# Mutating a minibinder against a beta-mannosidase Ig-fold protein

The target is a beta-mannosidase Ig-fold domain-containing protein from an Acidobacteriota bacterium.

Target sequence: MMFSRPEIKTEITAGEKGFKITLATDKVAKAVFLSGLSEEGRFVDNYFNLVPGKKTEIEFRANSKMSADEFRKKLKVRSLVDAFL

Starting minibinder: HNYLGKNYSKKEKDRAFKKLFEQVVYLMDRYENKGYKITPKIMLIIAGEAYNSLSKEDQKVIISQLPKPPKSEEEKYRLILLALIKFMMNQQ

Predicted starting complex, target first:
């Protein structure tokens, strides 16, 4: 079997005070976190592992109004394992 | 002449590493907003800045969790990042 990187899909929905991010993966992804938006607000919970077949929902609370398009452009899905290499 | 114990509670470990993680993410965003690419070298700088921003109590907790004594400041921050990664992976 060839090894390949996890493919993580995100779905973003607007909420009352920010956004909900739903993440799904095709393979186990460890030490995953969301970034790119520290000035715009905070993620309620922000480090997690992803397992195939299970969706993970993360809430972002924005400091002020922002569009979903702006949020999507800034949102980054990362892993600290990859940062080490 | 106080002796500092090396056995910390789960609560103390969780507090220290959560604060470290939060600072790392904040600094990554700040560096990128200034136009830096997050390279392994920049990650080591971030780890140092994040660790040094913490209270002395949280710093001691983090140092107690390193897999070995560091021989240089660079190795110290590399080991701190490794300990953070282990902490995050053990949260499932």
């Amino acid at each position: 079997m060839m090894f390949s990187r996890p493919e993580i899909k995100t779905e973003i929905t607007a909420g009352e005070k920010g956004f909900k991010i739903t993440l799904a993966t095709d393979k186990v992804a460890k030490a995953v976190f969301l970034s790119g938006l520290s000035e715009e607000g905070r993620f309620v919970d922000n480090y997690f592992n992803l397992v195939p077949g299970k969706k993970t929902e993360i809430e972002f609370r924005a400091n002020s109004k922002m569009s979903a398009d702006e949020f999507r452009k800034k949102l980054k899905v990362r892993s600290l394992v990859d940062a080490f290499l | 002449h106080n002796y500092l114990g090396k056995n910390y509670s789960k609560k103390e470990k969780d507090r220290a590493f959560k604060k470290l993680f939060e600072q790392v993410v904040y600094l990554m965003d700040r560096y990128e907003n200034k136009g830096y690419k997050i390279t392994p070298k920049i990650m080591l700088i971030i780890a140092g800045e994040a660790y040094n921003s913490l209270s002395k109590e949280d710093q001691k907790v983090i140092i107690s969790q390193l897999p070995k004594p560091p021989k240089s400041e660079e190795e110290k921050y590399r080991l701190i990042l490794l300990a953070l990664i282990k902490f995050m992976m053990n949260q499932q």

All structures here are computer models, and the effects on binding are predicted from them rather than measured.

## Helix 1 and the target's Phe33

The first mutant combines M28I and N33R in the binder's helix 1, and predicted binding is stronger. Ile28 lies against the target's Phe33 and Arg78, as methionine did. The binder's Asn33 only grazed the target's Glu39, whereas arginine forms salt bridges with Glu39 and Glu40 and a hydrogen bond to the Gly36 backbone. A positive charge suits that acidic loop, despite the target's Lys74 nearby, but neither mutation can be credited alone. This pair becomes the working design.

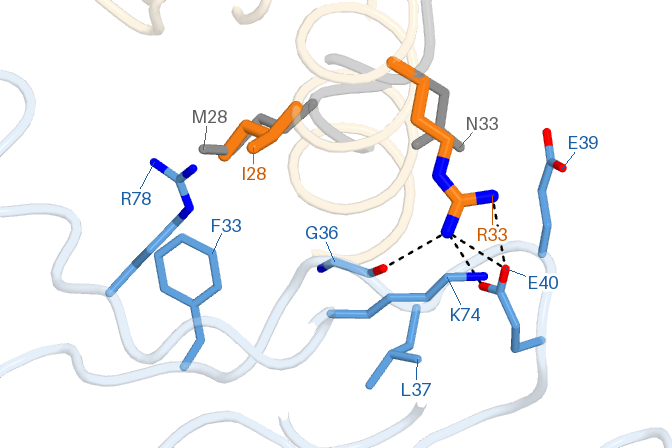
M28I and N33R near the target's Phe33, Gly36, Glu39, Glu40 and Arg78, with old side chains in gray, new ones in orange and target residues in blue. The close-ups each come from a single predicted structure, whose polar contacts are dashed; the text goes by what most predictions agree on, which may be fewer bonds.

With F21M, also in helix 1, the modelled interface improves. Phenylalanine touched the target's Phe33, Asn46 and Tyr47; methionine keeps both aromatic partners and trades Asn46 for Leu80. A flexible chain may fit this hydrophobic patch more easily than a rigid ring. The binder's Val25 also gains contact with the target's Ser35, and the mutation is carried forward.

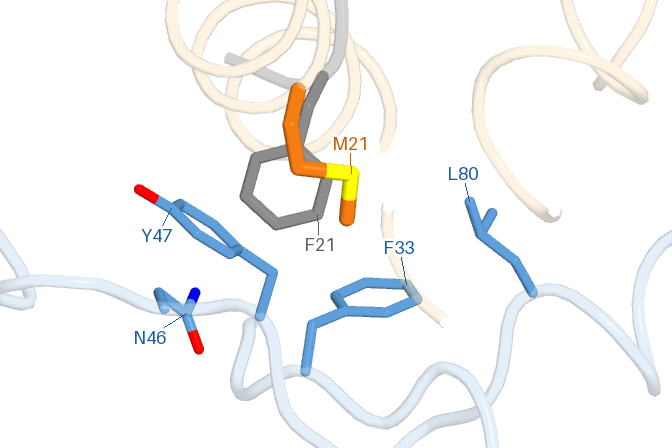
F21M beside the target's Phe33, Asn46, Tyr47 and Leu80.

## Helix 2 and the binder's tail

Pairing M43V in helix 2 with Q91I in the C-terminal tail is computed to be unfavorable. Valine rests against the target's Phe84, where methionine had only brushed Leu80 and Ala83. Ile91 retains glutamine's contact with the target's Tyr47 and its backbone hydrogen bond to Asn49. These contacts don't explain the loss, and both mutations are dropped.

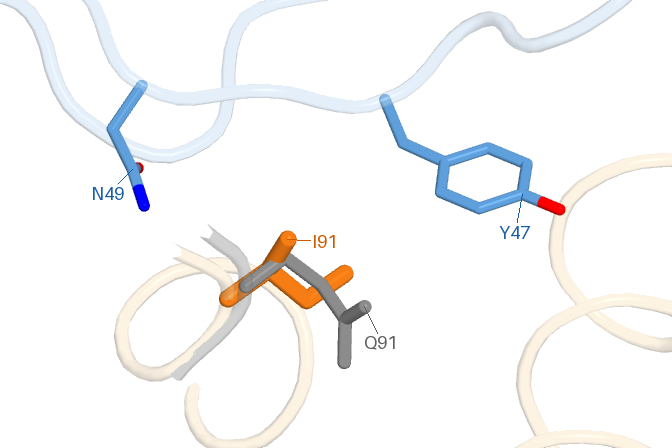
Q91I next to the target's Tyr47 and Asn49.

## Along the face of helix 1

When E32D and R33Y are made together, predicted affinity falls sharply. The binder's Asp32 still forms the salt bridges that glutamate made with the target's Lys76 and Arg78. Tyr33, however, finds no lasting partner, giving up arginine's links to the target's Gly36, Glu39 and Glu40. Those lost links, the bulky ring or the shorter acid could each contribute. The working design stays as it is.

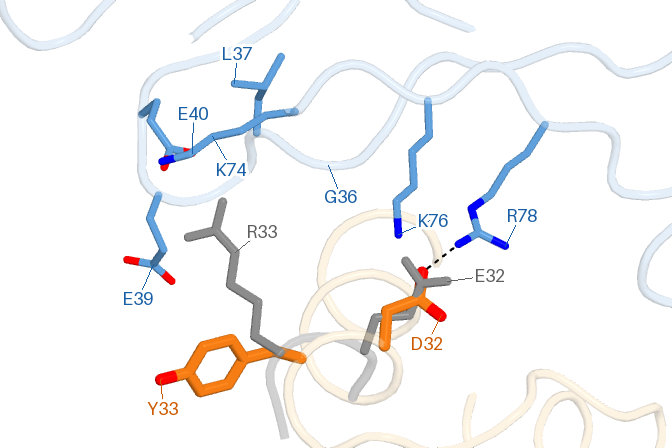
E32D and R33Y with the target's Gly36, Glu39, Glu40, Lys76 and Arg78.

E22D shortens another acidic side chain in helix 1, and predicted affinity rises. Glutamate formed a salt bridge with the target's Arg42. Aspartate instead nestles against the target's Tyr47 and hydrogen-bonds to it, through backbone as well as side chain. That close polar fit seems to outweigh both the salt bridge and a few contacts lost by the binder's Lys18 and Met88. Asp22 joins the working design.

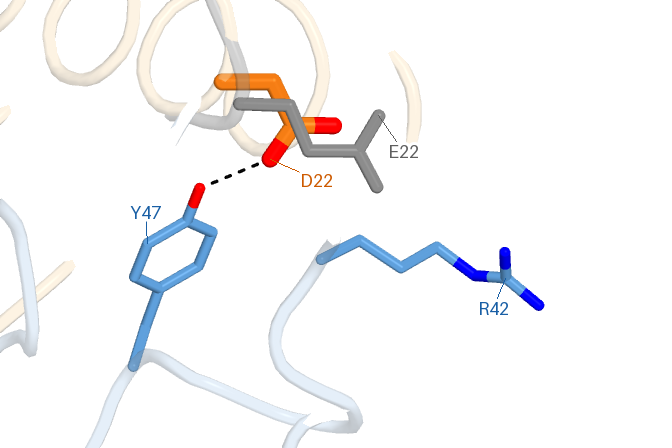
E22D with the target's Arg42 and Tyr47.

One helical turn along, V25I makes predicted binding much weaker. Isoleucine keeps valine's contacts with the target's Phe33 and Ser35 and also reaches Tyr47. Meanwhile, the binder's Asp22 loses its snug contact and backbone hydrogen bond with that same tyrosine. The added carbon probably crowds a space that valine already fills, so valine is retained.

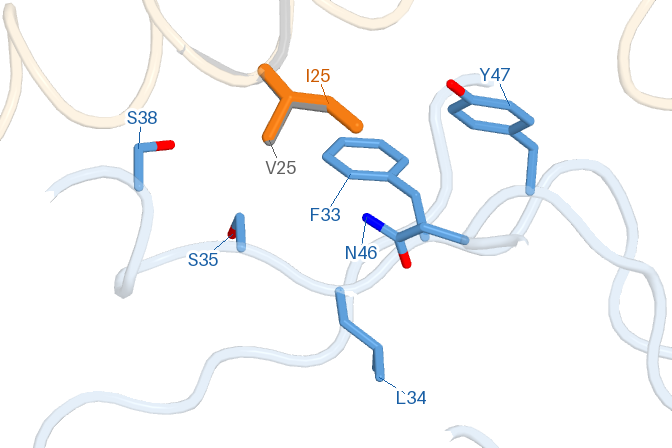
V25I among the target's Phe33, Ser35 and Tyr47.

## The Gly36 loop and the binder's helix 4

The next mutant carries D29E in helix 1 and I85F in helix 4, and the modelled interface deteriorates. Glu29 reproduces aspartate's contacts, including hydrogen bonds to the target's backbone at Gly36, Leu37 and Ser38. Phe85 extends isoleucine's contact with the target's Leu80 to Val81 and Phe84. However, the binder's Arg33 loses its hydrogen bond to Gly36. Either larger side chain might shift how the binder sits, and neither is kept.

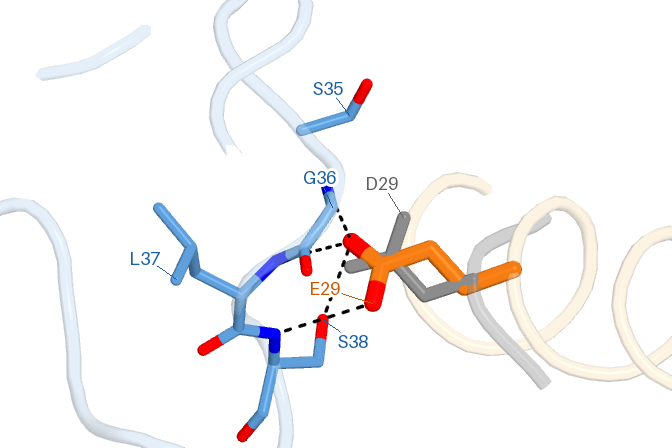
D29E against the target's Ser35, Gly36, Leu37 and Ser38.

L82I, in helix 4, leaves predicted affinity essentially unchanged. Neither leucine nor isoleucine touches the target consistently in these models, which may be why swapping such similar side chains matters so little. The working design keeps Leu82.

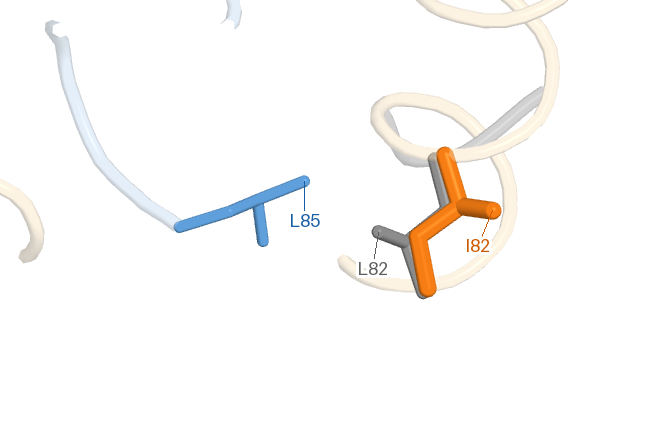
L82I with the target's Leu85.

## Charged and hydrophobic contacts on helix 1

The single mutation E32S is computed to be unfavorable. The binder's glutamate bridged the target's Lys76 and Arg78, while the short, neutral serine makes only glancing contact with Arg78. Losing the charge pairing is a plausible contributor, though the binder's Asp22 also loosens against the target's Tyr47. Serine is not adopted.

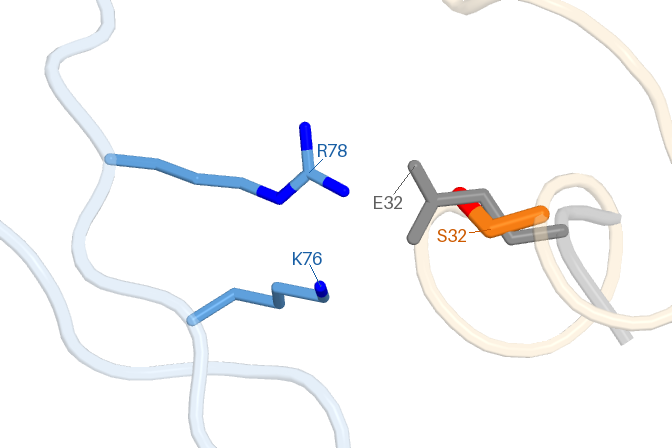
E32S facing the target's Lys76 and Arg78.

With M21L, predicted affinity falls steeply. Methionine spanned the target's Phe33, Tyr47 and Leu80, but leucine reaches only Tyr47. Farther along the helix, the binder's Val25 and Asp29 lose contact with the target's Ser35, and Asp29 loses its hydrogen bond to Gly36. Reach and shape appear to matter here, since both phenylalanine and methionine get to Phe33 and leucine does not. Met21 stays.

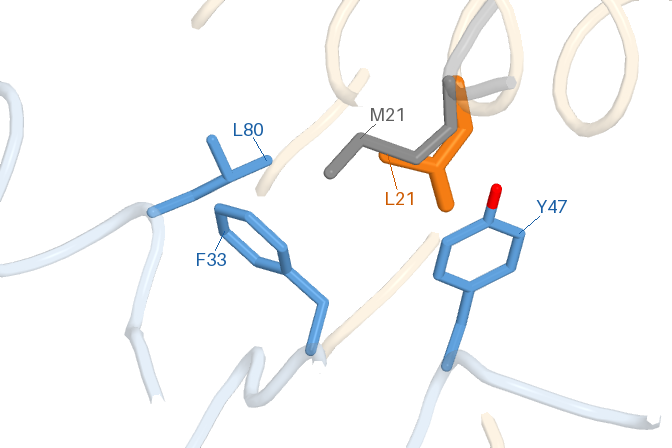
M21L with the target's Phe33, Tyr47 and Leu80.

R33N restores the starting residue in helix 1 while K56E reverses a charge in helix 3, and predicted binding is about the same. Asn33 gives up arginine's salt bridges and hydrogen bond, merely skimming the target's Glu39. Binder position 56 has no stable contact with either side chain. Arginine's exposed salt bridges may be worth less than they look, unless K56E compensates from a distance. The working design is unchanged.

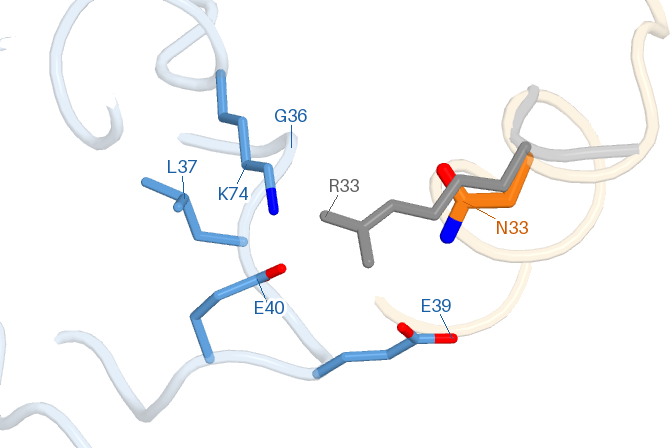
R33N near the target's Gly36, Glu39, Glu40 and Lys74.

E32K is computed to be strongly unfavorable. The models give no reliable placement for this mutant, so its contacts cannot be read. A likely cause is repulsion: a binder lysine replaces the acid that paired with the target's positive Lys76 and Arg78. It is set aside.

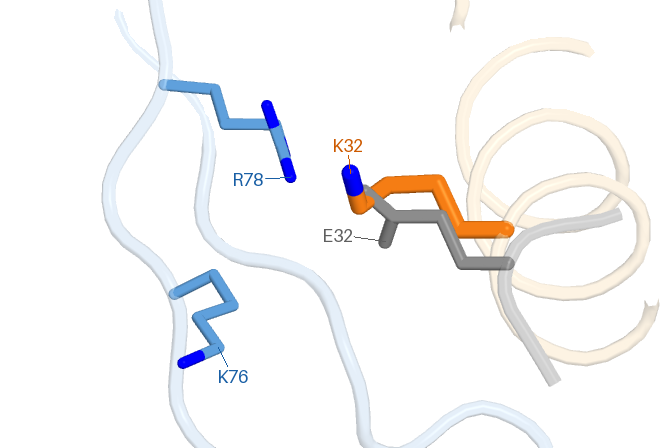
E32K and the target's Lys76 and Arg78.

Combining E32Q with R33K makes the modelled interface deteriorate markedly. Gln32 offers a hydrogen bond to the target's Arg78 in place of the salt bridges. Lys33 keeps arginine's links to the target's Gly36 and Glu40 but misses Glu39. The binder's Val25 and Asp29 also slip from the target's Ser35, and Asp29 no longer bonds to Gly36. Two conservative-looking mutations thus seem to unsettle their neighbors, and neither goes forward.

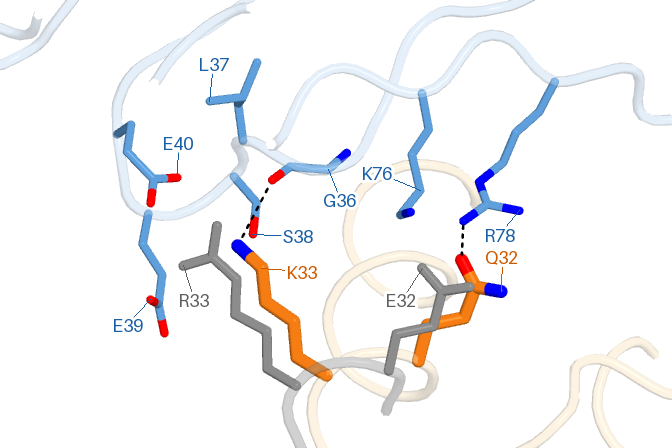
E32Q and R33K with the target's Gly36, Glu39, Glu40, Lys76 and Arg78.

## Opposite the target's Ser38, Lys76 and Arg78

For D29P, predicted binding is far weaker. The binder's aspartate hydrogen-bonded to the target's backbone from Gly36 to Ser38 and to the Ser38 side chain. Proline can make none of those side-chain bonds and only leans on Ser38. It may also distort helix 1, consistent with the contacts lost by the binder's Asp22, Val25 and Arg33. Asp29 remains.

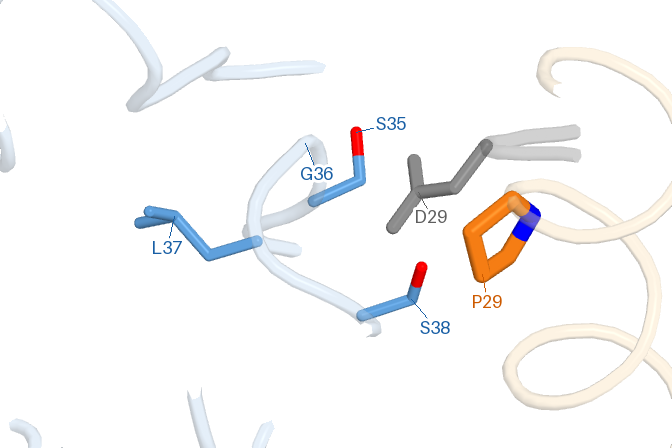
D29P beside the target's Ser35, Gly36, Leu37 and Ser38.

E32T is computed to be roughly neutral. Like serine, threonine loses both salt bridges and hardly reaches the target's Arg78, so those bridges are evidently not essential in the models. The binder's Ile28 gains contact with Arg78, but it did so with serine too, and the contacts don't settle why threonine fares better. The working design keeps glutamate.

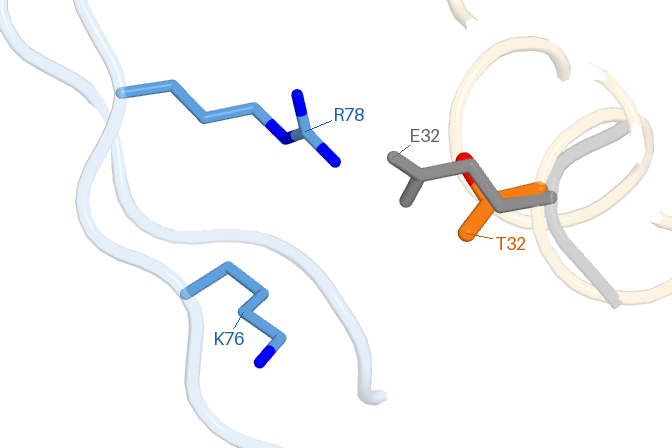
E32T facing the target's Lys76 and Arg78.

With E32P, predicted affinity falls. Proline has no persistent contact with the target where glutamate paired with Lys76 and Arg78, although the binder's Ile28 and Met88 pick up contacts elsewhere. Given that threonine manages without the salt bridges, proline's poor fit within a helix may be part of the cost. The mutation is not kept.

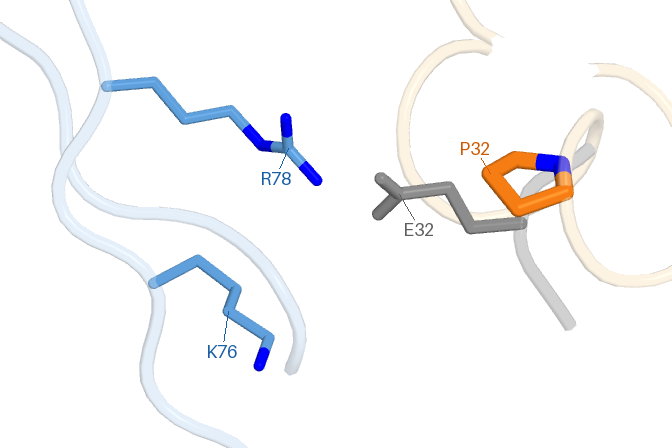
E32P with the target's Lys76 and Arg78.

## What this target wants from a binder

The best design overall carries F21M, E22D, M28I and N33R. Its predicted binding is much stronger than the starting design's, and its interface is modelled with confidence.

Final sequence: HNYLGKNYSKKEKDRAFKKLMDQVVYLIDRYERKGYKITPKIMLIIAGEAYNSLSKEDQKVIISQLPKPPKSEEEKYRLILLALIKFMMNQQ

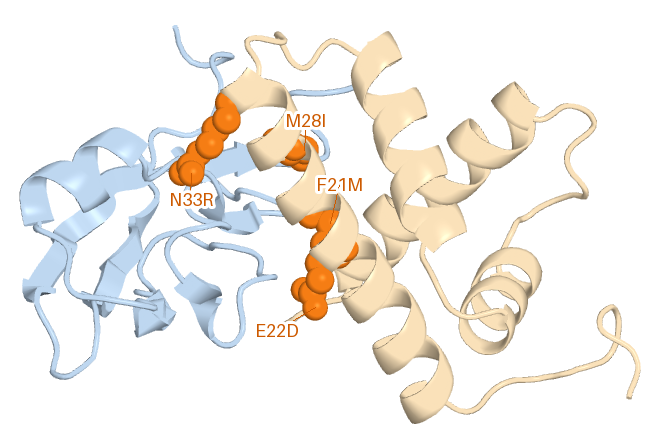
The whole final complex, with the target in pale blue, the binder in pale orange and side chains that differ from the start as orange spheres.

The predictions favor a closely fitted hydrophobic surface over the target's Phe33, Tyr47, Leu80 and Phe84. On helix 1, that means a long, flexible methionine at 21, a compact valine at 25 and a nonpolar residue such as isoleucine at 28. The binder's Ile38, Met43, Leu84, Ile85 and Met88 complete the surface, while Met89 and Gln91 make backbone hydrogen bonds to the target's Asn49, though none of these was tested alone.

Among polar residues, the models favor aspartate at binder position 22, against the target's Tyr47, and at 29, against the backbone of the Gly36 loop. Position 32 does well with glutamate facing the target's Lys76 and Arg78, and about as well with threonine. Arginine at 33 complements the target's Glu39 and Glu40, but its own contribution is unproven.

The predictions argue against leucine at binder position 21, extra bulk at 25, proline at 29, and lysine, serine or proline at 32. They also caution against chasing added contacts, since a side chain that touches more of the target can cost its neighbors their own.